Interviewer: A largely helical surface that mixes arginines and histidines with nonpolar side chains poses a chemical problem: a binder must cover it while making up for the water its polar groups lose. Here that surface belongs to a hemerythrin HHE cation binding domain protein from Rhodocyclales, and the binder is a nanobody.

Target sequence: MKRHPHLVRLSREHHAALRLGRHLLAGGAAAELRAEHVALVTHFAEEERELAPLLETGGHGALAARLRAEHAHLRSLFATAADGVREAAAGQALIDHVRFEERELFPAIETLFEEVLP

Starting nanobody: QVQLQESGGGLVQPGGSLRLSCAASGFTLSEVFMSWVRQAPGEGREWVSDIFGYSDYAFYADSVKGRFTIARDNVKNTLYLLMDSLKSDDTAVYYCARDDEVNDPLDFNDFEHWGQGTQVTVSS

Co-folded model of the target and the binder:
Amino acid sequence: MKRHPHLVRLSREHHAALRLGRHLLAGGAAAELRAEHVALVTHFAEEERELAPLLETGGHGALAARLRAEHAHLRSLFATAADGVREAAAGQALIDHVRFEERELFPAIETLFEEVLP
Amino acid sequence: QVQLQESGGGLVQPGGSLRLSCAASGFTLSEVFMSWVRQAPGEGREWVSDIFGYSDYAFYADSVKGRFTIARDNVKNTLYLLMDSLKSDDTAVYYCARDDEVNDPLDFNDFEHWGQGTQVTVSS
């Protein structure tokens, strides 16, 4: 499936997030997580700023709420995983979250883009 | 032109060892994440290991941890997978890939640049 141009960069950032998730599952990725932390937080903030209002206005309030809730959960998990504690849980949650965005959230956003003139 | 060529596969008995090689051209291995991925007959692709940078910064799937070692020779621009204590479950075609570009964000193992693969068969 070809991703809508507005979502392409976010989707490419998801690949880096999936790789980090794999490393967290494997263990020994706390330093990598600390190095990527600013990029991850920036990514979450961009989605909450740019995508969540579209979902809320477009009748997808439940998806927006899930996006915000999963981001808050990940921030909490990253706090302990950055110290090497429960990395596997953080890794699994990150992978599951990226899958949610790519399989459910982004298609809903793309439908809303089609309803607005190109 | 980015090219990757795997070699070193073969038939081996359980408990045996193999060293896979991946010759890279058209790019510098040490500048990207490089991955080993395997595919058993009739199954999806399974990530095995990856490595980035100049250091020993490497990661392994639980199924191979402690038995496989990923390594890189920057002079030869060649990636290696050293496989020890091989089991029948390791039978697969092994691919190396650049892990910095993907064709499909919904298929996390569908990299844009990967080789033709090398067959590893573990049987008694």

How do the two meet?

Designer: The structures are models, so every effect on binding is a prediction rather than a measurement. Numbering is sequential along each chain and follows no antibody scheme.

The nanobody's Phe33, in CDR1, rests against target Arg19 and His23. CDR2 also meets His23, while CDR3 reaches target residues including His15, Leu18 and Arg22. Each variant is compared with the parent sequence, meaning the best design so far.

Interviewer: What happens on changing phenylalanine 59 to arginine in CDR2?

Designer: Predicted binding is weaker. Phe59 lies against target His23, Gly28 and Ala29, whereas the variant cannot be placed reliably. A flexible, positive side chain is probably a poor substitute for a flat ring here, so phenylalanine stays.

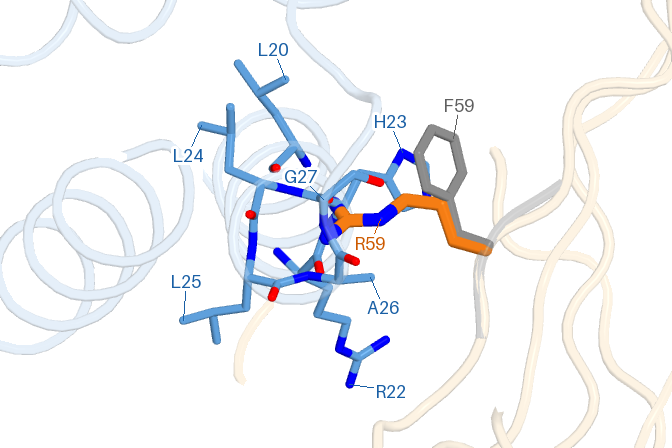
Phenylalanine 59 to arginine, overlaid on the parent pose near target Arg22, His23 and Ala26, with the old side chain gray, the new one orange and target residues blue. The close-ups each come from a single predicted structure, whose polar contacts are dashed; a bond that most other predictions lack is treated as absent in the text.

Interviewer: And aspartate 50 to serine, also in CDR2?

Designer: That is predicted to weaken binding. Asp50 touches target His23 and hydrogen bonds to it, but with serine the docking is uncertain. Serine can form hydrogen bonds too, yet may lack the reach or charge needed here.

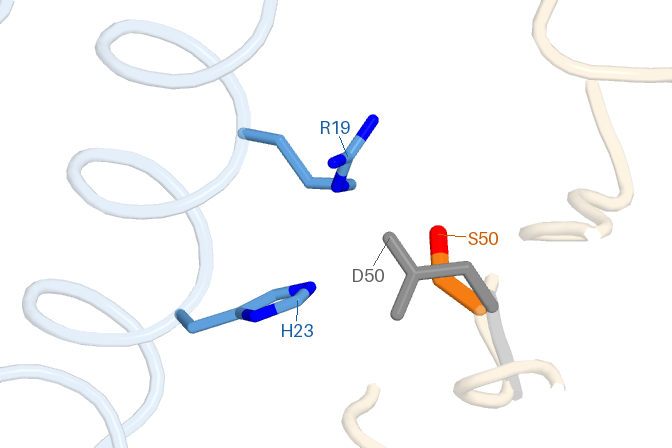
Aspartate 50 to serine, overlaid on the parent pose beside target Arg19 and His23.

Interviewer: What about valine 102 to threonine in CDR3?

Designer: Predicted binding is stronger, and Thr102 enters the parent sequence. Val102 leans on target His15, while threonine, similar in shape but polar, holds no consistent contact in this variant.

The nanobody shifts, however. Asp50 gains a salt bridge to target Arg22, framework Trp47 meets target Ala26, and Asp99 settles against target His15. In exchange, Phe59 leaves target Gly28, Leu106 leaves target Glu102, and Asp99 loses a backbone hydrogen bond with target Arg19. The benefit seems to come from this overall rearrangement.

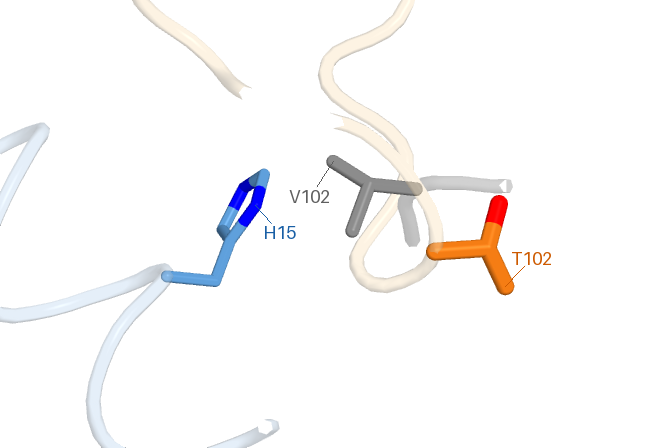
Valine 102 to threonine, with target His15.

Interviewer: How does aspartate 100 to lysine fare?

Designer: It is predicted to weaken binding greatly. In the parent, this CDR3 residue has a backbone hydrogen bond with target His15; the variant has no dependable placement. Lysine has the same backbone atoms, so the cause may be an altered loop shape or the charge reversal near an arginine-rich surface.

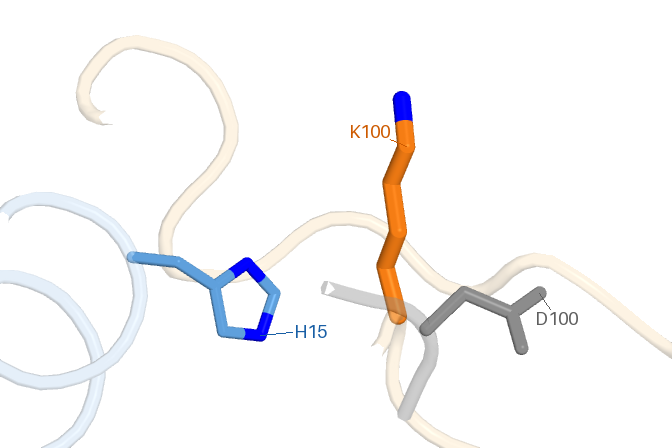
Aspartate 100 to lysine, overlaid on the parent pose beside target His15.

Interviewer: Back in CDR2, what does aspartate 50 to tryptophan do?

Designer: Predicted binding is far weaker. Asp50 now engages both Arg22 and His23 of the target, and with tryptophan no convincing arrangement emerges. The large neutral ring cannot make the salt bridge and may crowd the site.

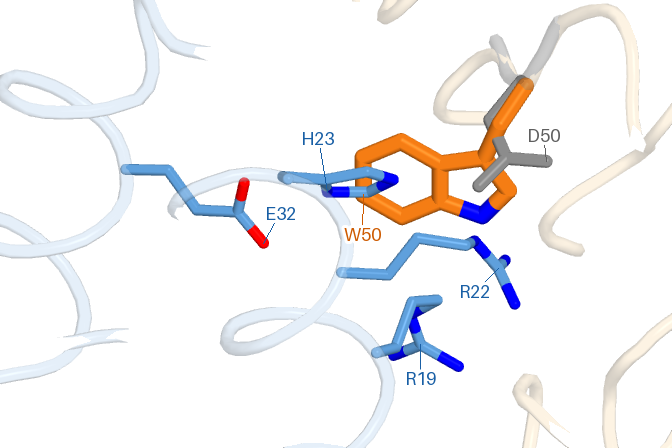
Aspartate 50 to tryptophan, overlaid on the parent pose among target Arg19, Arg22, His23 and Glu32.

Interviewer: And glutamate 101 to leucine in CDR3?

Designer: Here too, predicted binding is much weaker. Glu101 sits against target His15, while the leucine variant's position is unresolved. Leucine could in principle cover a histidine ring, which suggests that glutamate's charge or polarity matters beyond that contact.

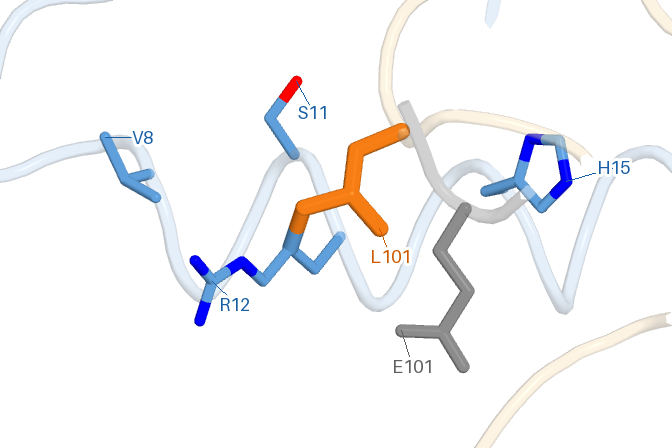
Glutamate 101 to leucine, with target Val8, Ser11, Arg12 and His15.

Interviewer: What follows from phenylalanine 111 to tyrosine?

Designer: The change is predicted to strengthen binding, and it is carried forward. Phe111, late in CDR3, has no lasting contact with the target, and Tyr111 only grazes target Arg22. The added hydroxyl might suit the polar surroundings or steady the loop, but so faint a contact does not explain the gain.

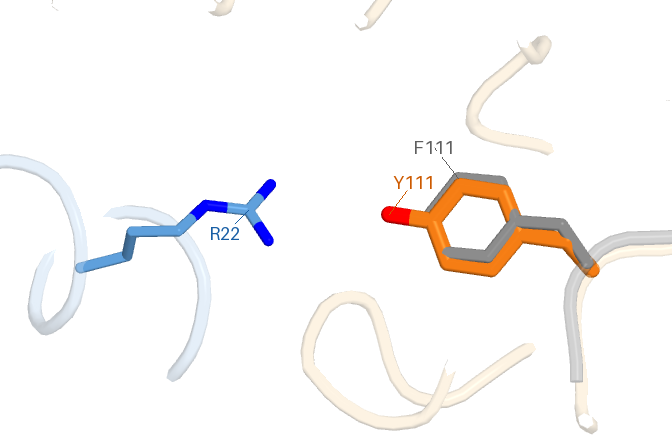
Phenylalanine 111 to tyrosine, with target Arg22.

Interviewer: How about aspartate 104 to glutamine?

Designer: Predicted binding becomes far weaker. Asp104, in CDR3, forms a salt bridge with target Arg99, whereas neutral glutamine lies against target Arg3. Its neighbor Pro105 loses its hold on target Leu18, Arg19 and Arg22 and meets target His14. The nanobody's Tyr57 and Phe59 gain contacts with target Gly28, apparently too little to compensate. The charge pair probably keeps this stretch of loop aligned.

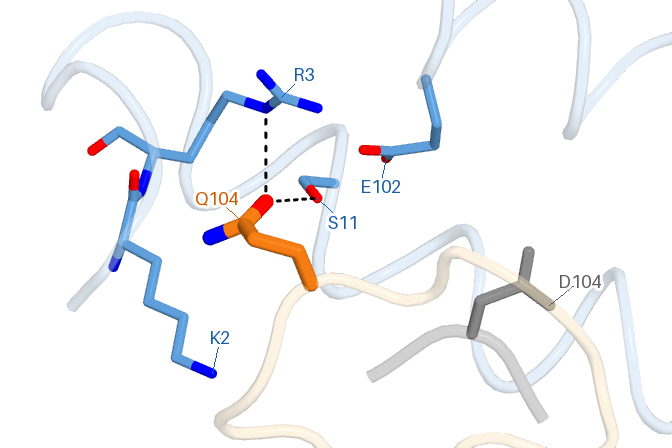
Aspartate 104 to glutamine, with the parent overlaid on the variant's pose near target Lys2, Arg3, Ser11 and Glu102.

Interviewer: What is the effect of phenylalanine 108 to aspartate?

Designer: It is predicted to weaken binding sharply. Phe108 only brushes target Arg22, yet with aspartate the complex is poorly defined. That small contact cannot account for the loss; the ring may support the fold of CDR3. A nearby arginine is evidently not enough to make an acid useful.

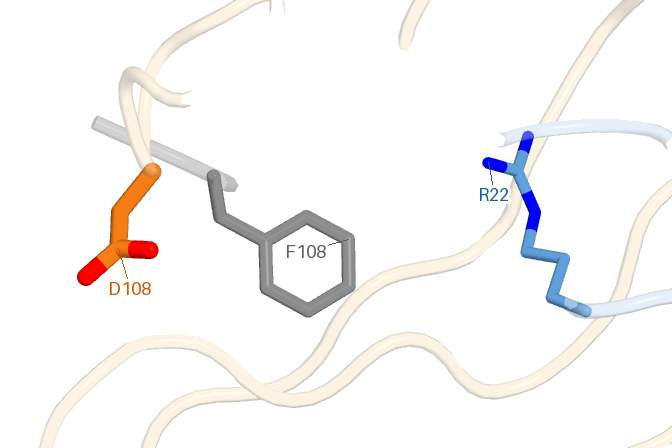
Phenylalanine 108 to aspartate, with target Arg22.

Interviewer: And proline 105 to threonine?

Designer: Predicted binding is much weaker. Pro105, in the middle of CDR3, nestles among target His15, Leu18 and Arg19, with a backbone hydrogen bond to target Arg22. The threonine variant finds no reliable fit. Proline's ring supplies a compact nonpolar surface and restricts the backbone, and either could matter.

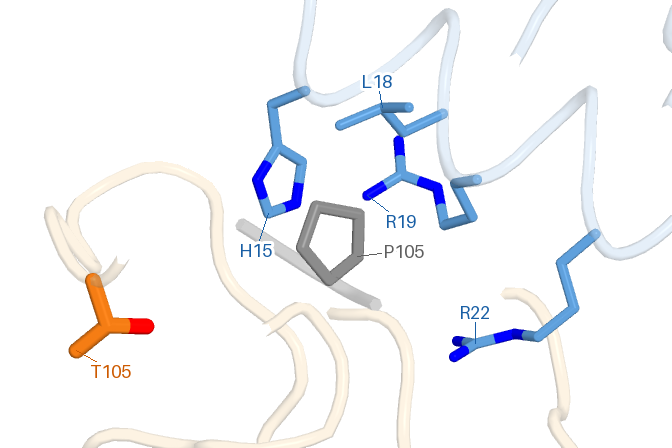
Proline 105 to threonine, overlaid on the parent pose with target His15, Leu18, Arg19 and Arg22.

Interviewer: What does glutamate 101 to serine give?

Designer: Far weaker predicted binding. In the current parent, Glu101 touches target His15 and also forms a salt bridge with target Arg19. Serine merely skims the histidine and has no charge to offer the arginine. Together with the leucine variant, this points to a need for an acid with sufficient reach.

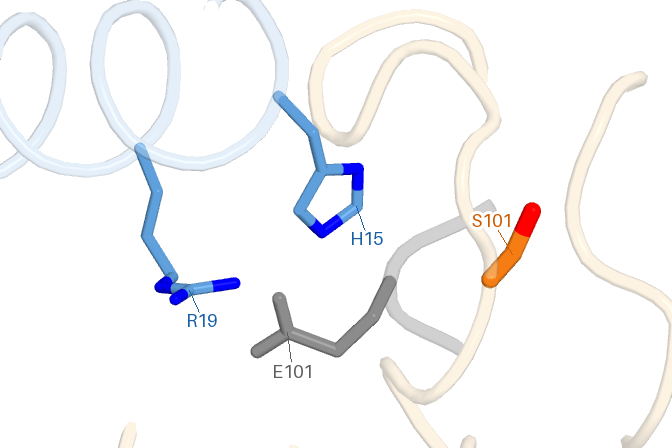
Glutamate 101 to serine, with target His15 and Arg19.

Interviewer: How does proline 105 to serine compare with the parent?

Designer: It is predicted to weaken binding severely. Proline's fit against the target helix gives way to an uncertain placement. Since serine is small and unbranched, threonine's branching is unlikely to be the whole problem at this position.

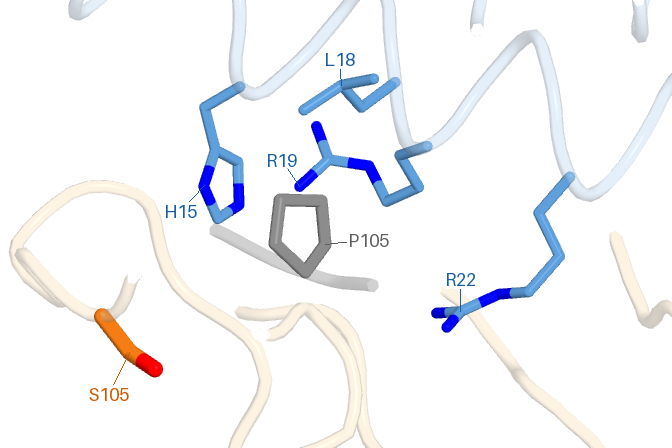
Proline 105 to serine, overlaid on the parent pose with target His15, Leu18, Arg19 and Arg22.

Interviewer: Next door in CDR3, what about leucine 106 to tyrosine?

Designer: With tyrosine, predicted binding is far weaker. Leu106 fits against target Leu18, Arg22 and Ile95. Tyrosine keeps both nonpolar partners but exchanges target Arg22 for Arg99. Its longer, flat side chain may match this patch less closely, though the contacts alone do not explain so large a drop.

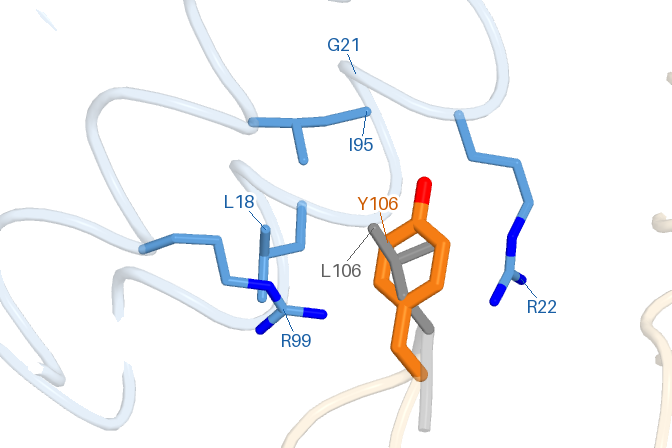
Leucine 106 to tyrosine, with target Leu18, Arg22, Ile95 and Arg99.

Interviewer: And proline 105 to glutamine?

Designer: Predicted binding is again much weaker. Where proline covers target His15, Leu18 and Arg19, glutamine has no trustworthy position. Three polar replacements of different sizes fare alike, consistent with a need for proline's rigid, nonpolar ring.

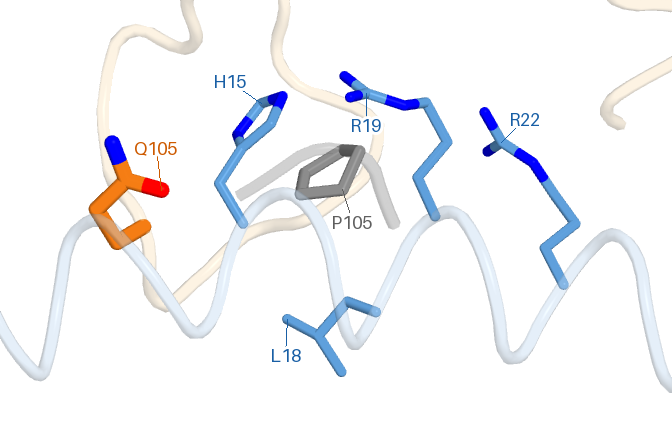
Proline 105 to glutamine, overlaid on the parent pose with target His15, Leu18, Arg19 and Arg22.

Interviewer: What happens with leucine 106 to glutamate?

Designer: That change is predicted to weaken binding greatly, and it leaves the docking in doubt. Although target arginines are close, leucine also covers target Leu18 and Ile95, where burying a charge would probably be costly. As with tyrosine, a polar group seems to suit this spot less than a branched hydrocarbon.

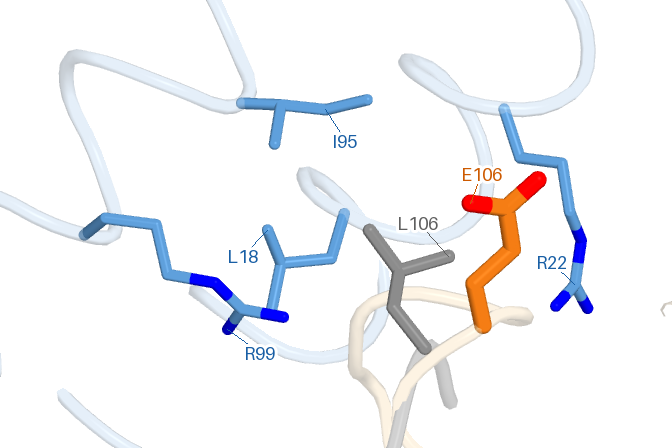
Leucine 106 to glutamate, overlaid on the parent pose with target Leu18, Arg22, Ile95 and Arg99.

Interviewer: How does asparagine 103 to glycine fare?

Designer: Predicted binding is stronger, so Gly103 joins the parent sequence. Both residues make a backbone hydrogen bond with target His15, so the contacts offer no explanation. Glycine permits backbone angles that other residues find difficult, and it may relieve strain in CDR3.

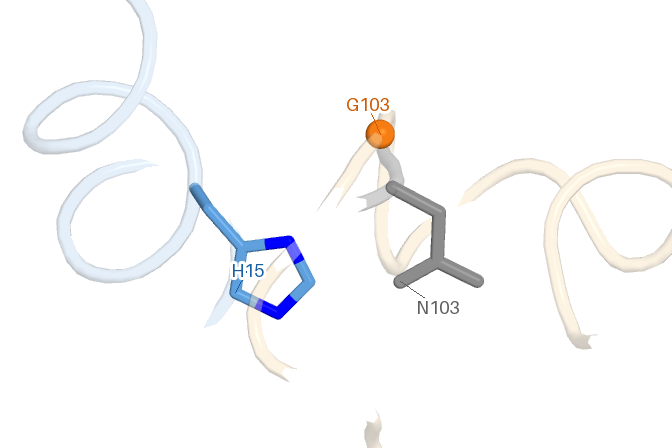
Asparagine 103 to glycine, with target His15.

Interviewer: And aspartate 50 to glutamate?

Designer: It is predicted to weaken binding by a wide margin. Aspartate pairs with target Arg22 and hydrogen bonds to target His23, while the glutamate variant cannot be positioned with confidence. The charge is unchanged, so the extra methylene probably misplaces the carboxylate. Alongside serine and tryptophan, this suggests that both length and charge matter.

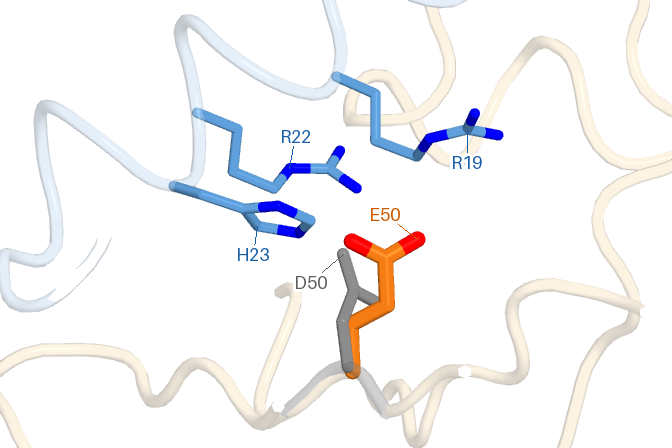
Aspartate 50 to glutamate, overlaid on the parent pose with target Arg19, Arg22 and His23.

Interviewer: Which design ranks highest overall?

Designer: The one combining valine 102 to threonine, phenylalanine 111 to tyrosine and asparagine 103 to glycine. Its predicted binding is far stronger than the starting nanobody's, and its interface is modeled with confidence.

Its sequence: QVQLQESGGGLVQPGGSLRLSCAASGFTLSEVFMSWVRQAPGEGREWVSDIFGYSDYAFYADSVKGRFTIARDNVKNTLYLLMDSLKSDDTAVYYCARDDETGDPLDFNDYEHWGQGTQVTVSS

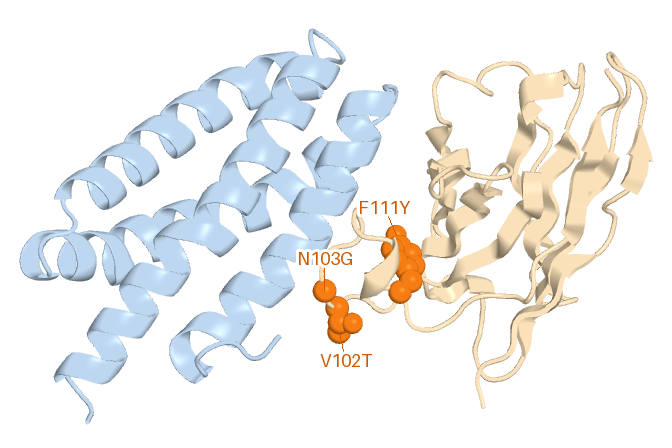
The whole final complex, with the target pale blue, the nanobody pale orange and side chains that differ from the start as orange spheres.

Interviewer: What does this target want from a binder?

Designer: The predictions favor precisely placed acids facing the target's arginines: Asp50 for Arg22, Asp99 and Glu101 for Arg19, and Asp104 for Arg99. Among those charges they favor compact nonpolar side chains, with Pro105 against target His15, Leu18 and Arg19, and Leu106 against target Leu18, Arg22 and Ile95. The rings of Phe33 and Phe59 cover target His23, although only Phe59 is probed by a variant.

Near target His15, the preference is for Thr102 and Gly103, both making backbone hydrogen bonds in the final model. Aromatic Phe108 and Tyr111 are favored despite little direct contact, perhaps as support for the loop.

The predictions argue against positive charges at nanobody positions 59 and 100, removing the acids at 50, 101 or 104, lengthening Asp50, and putting polar residues in place of Pro105 or Leu106. Even on this arginine-rich surface, negative charge appears to help only where its position and reach fit.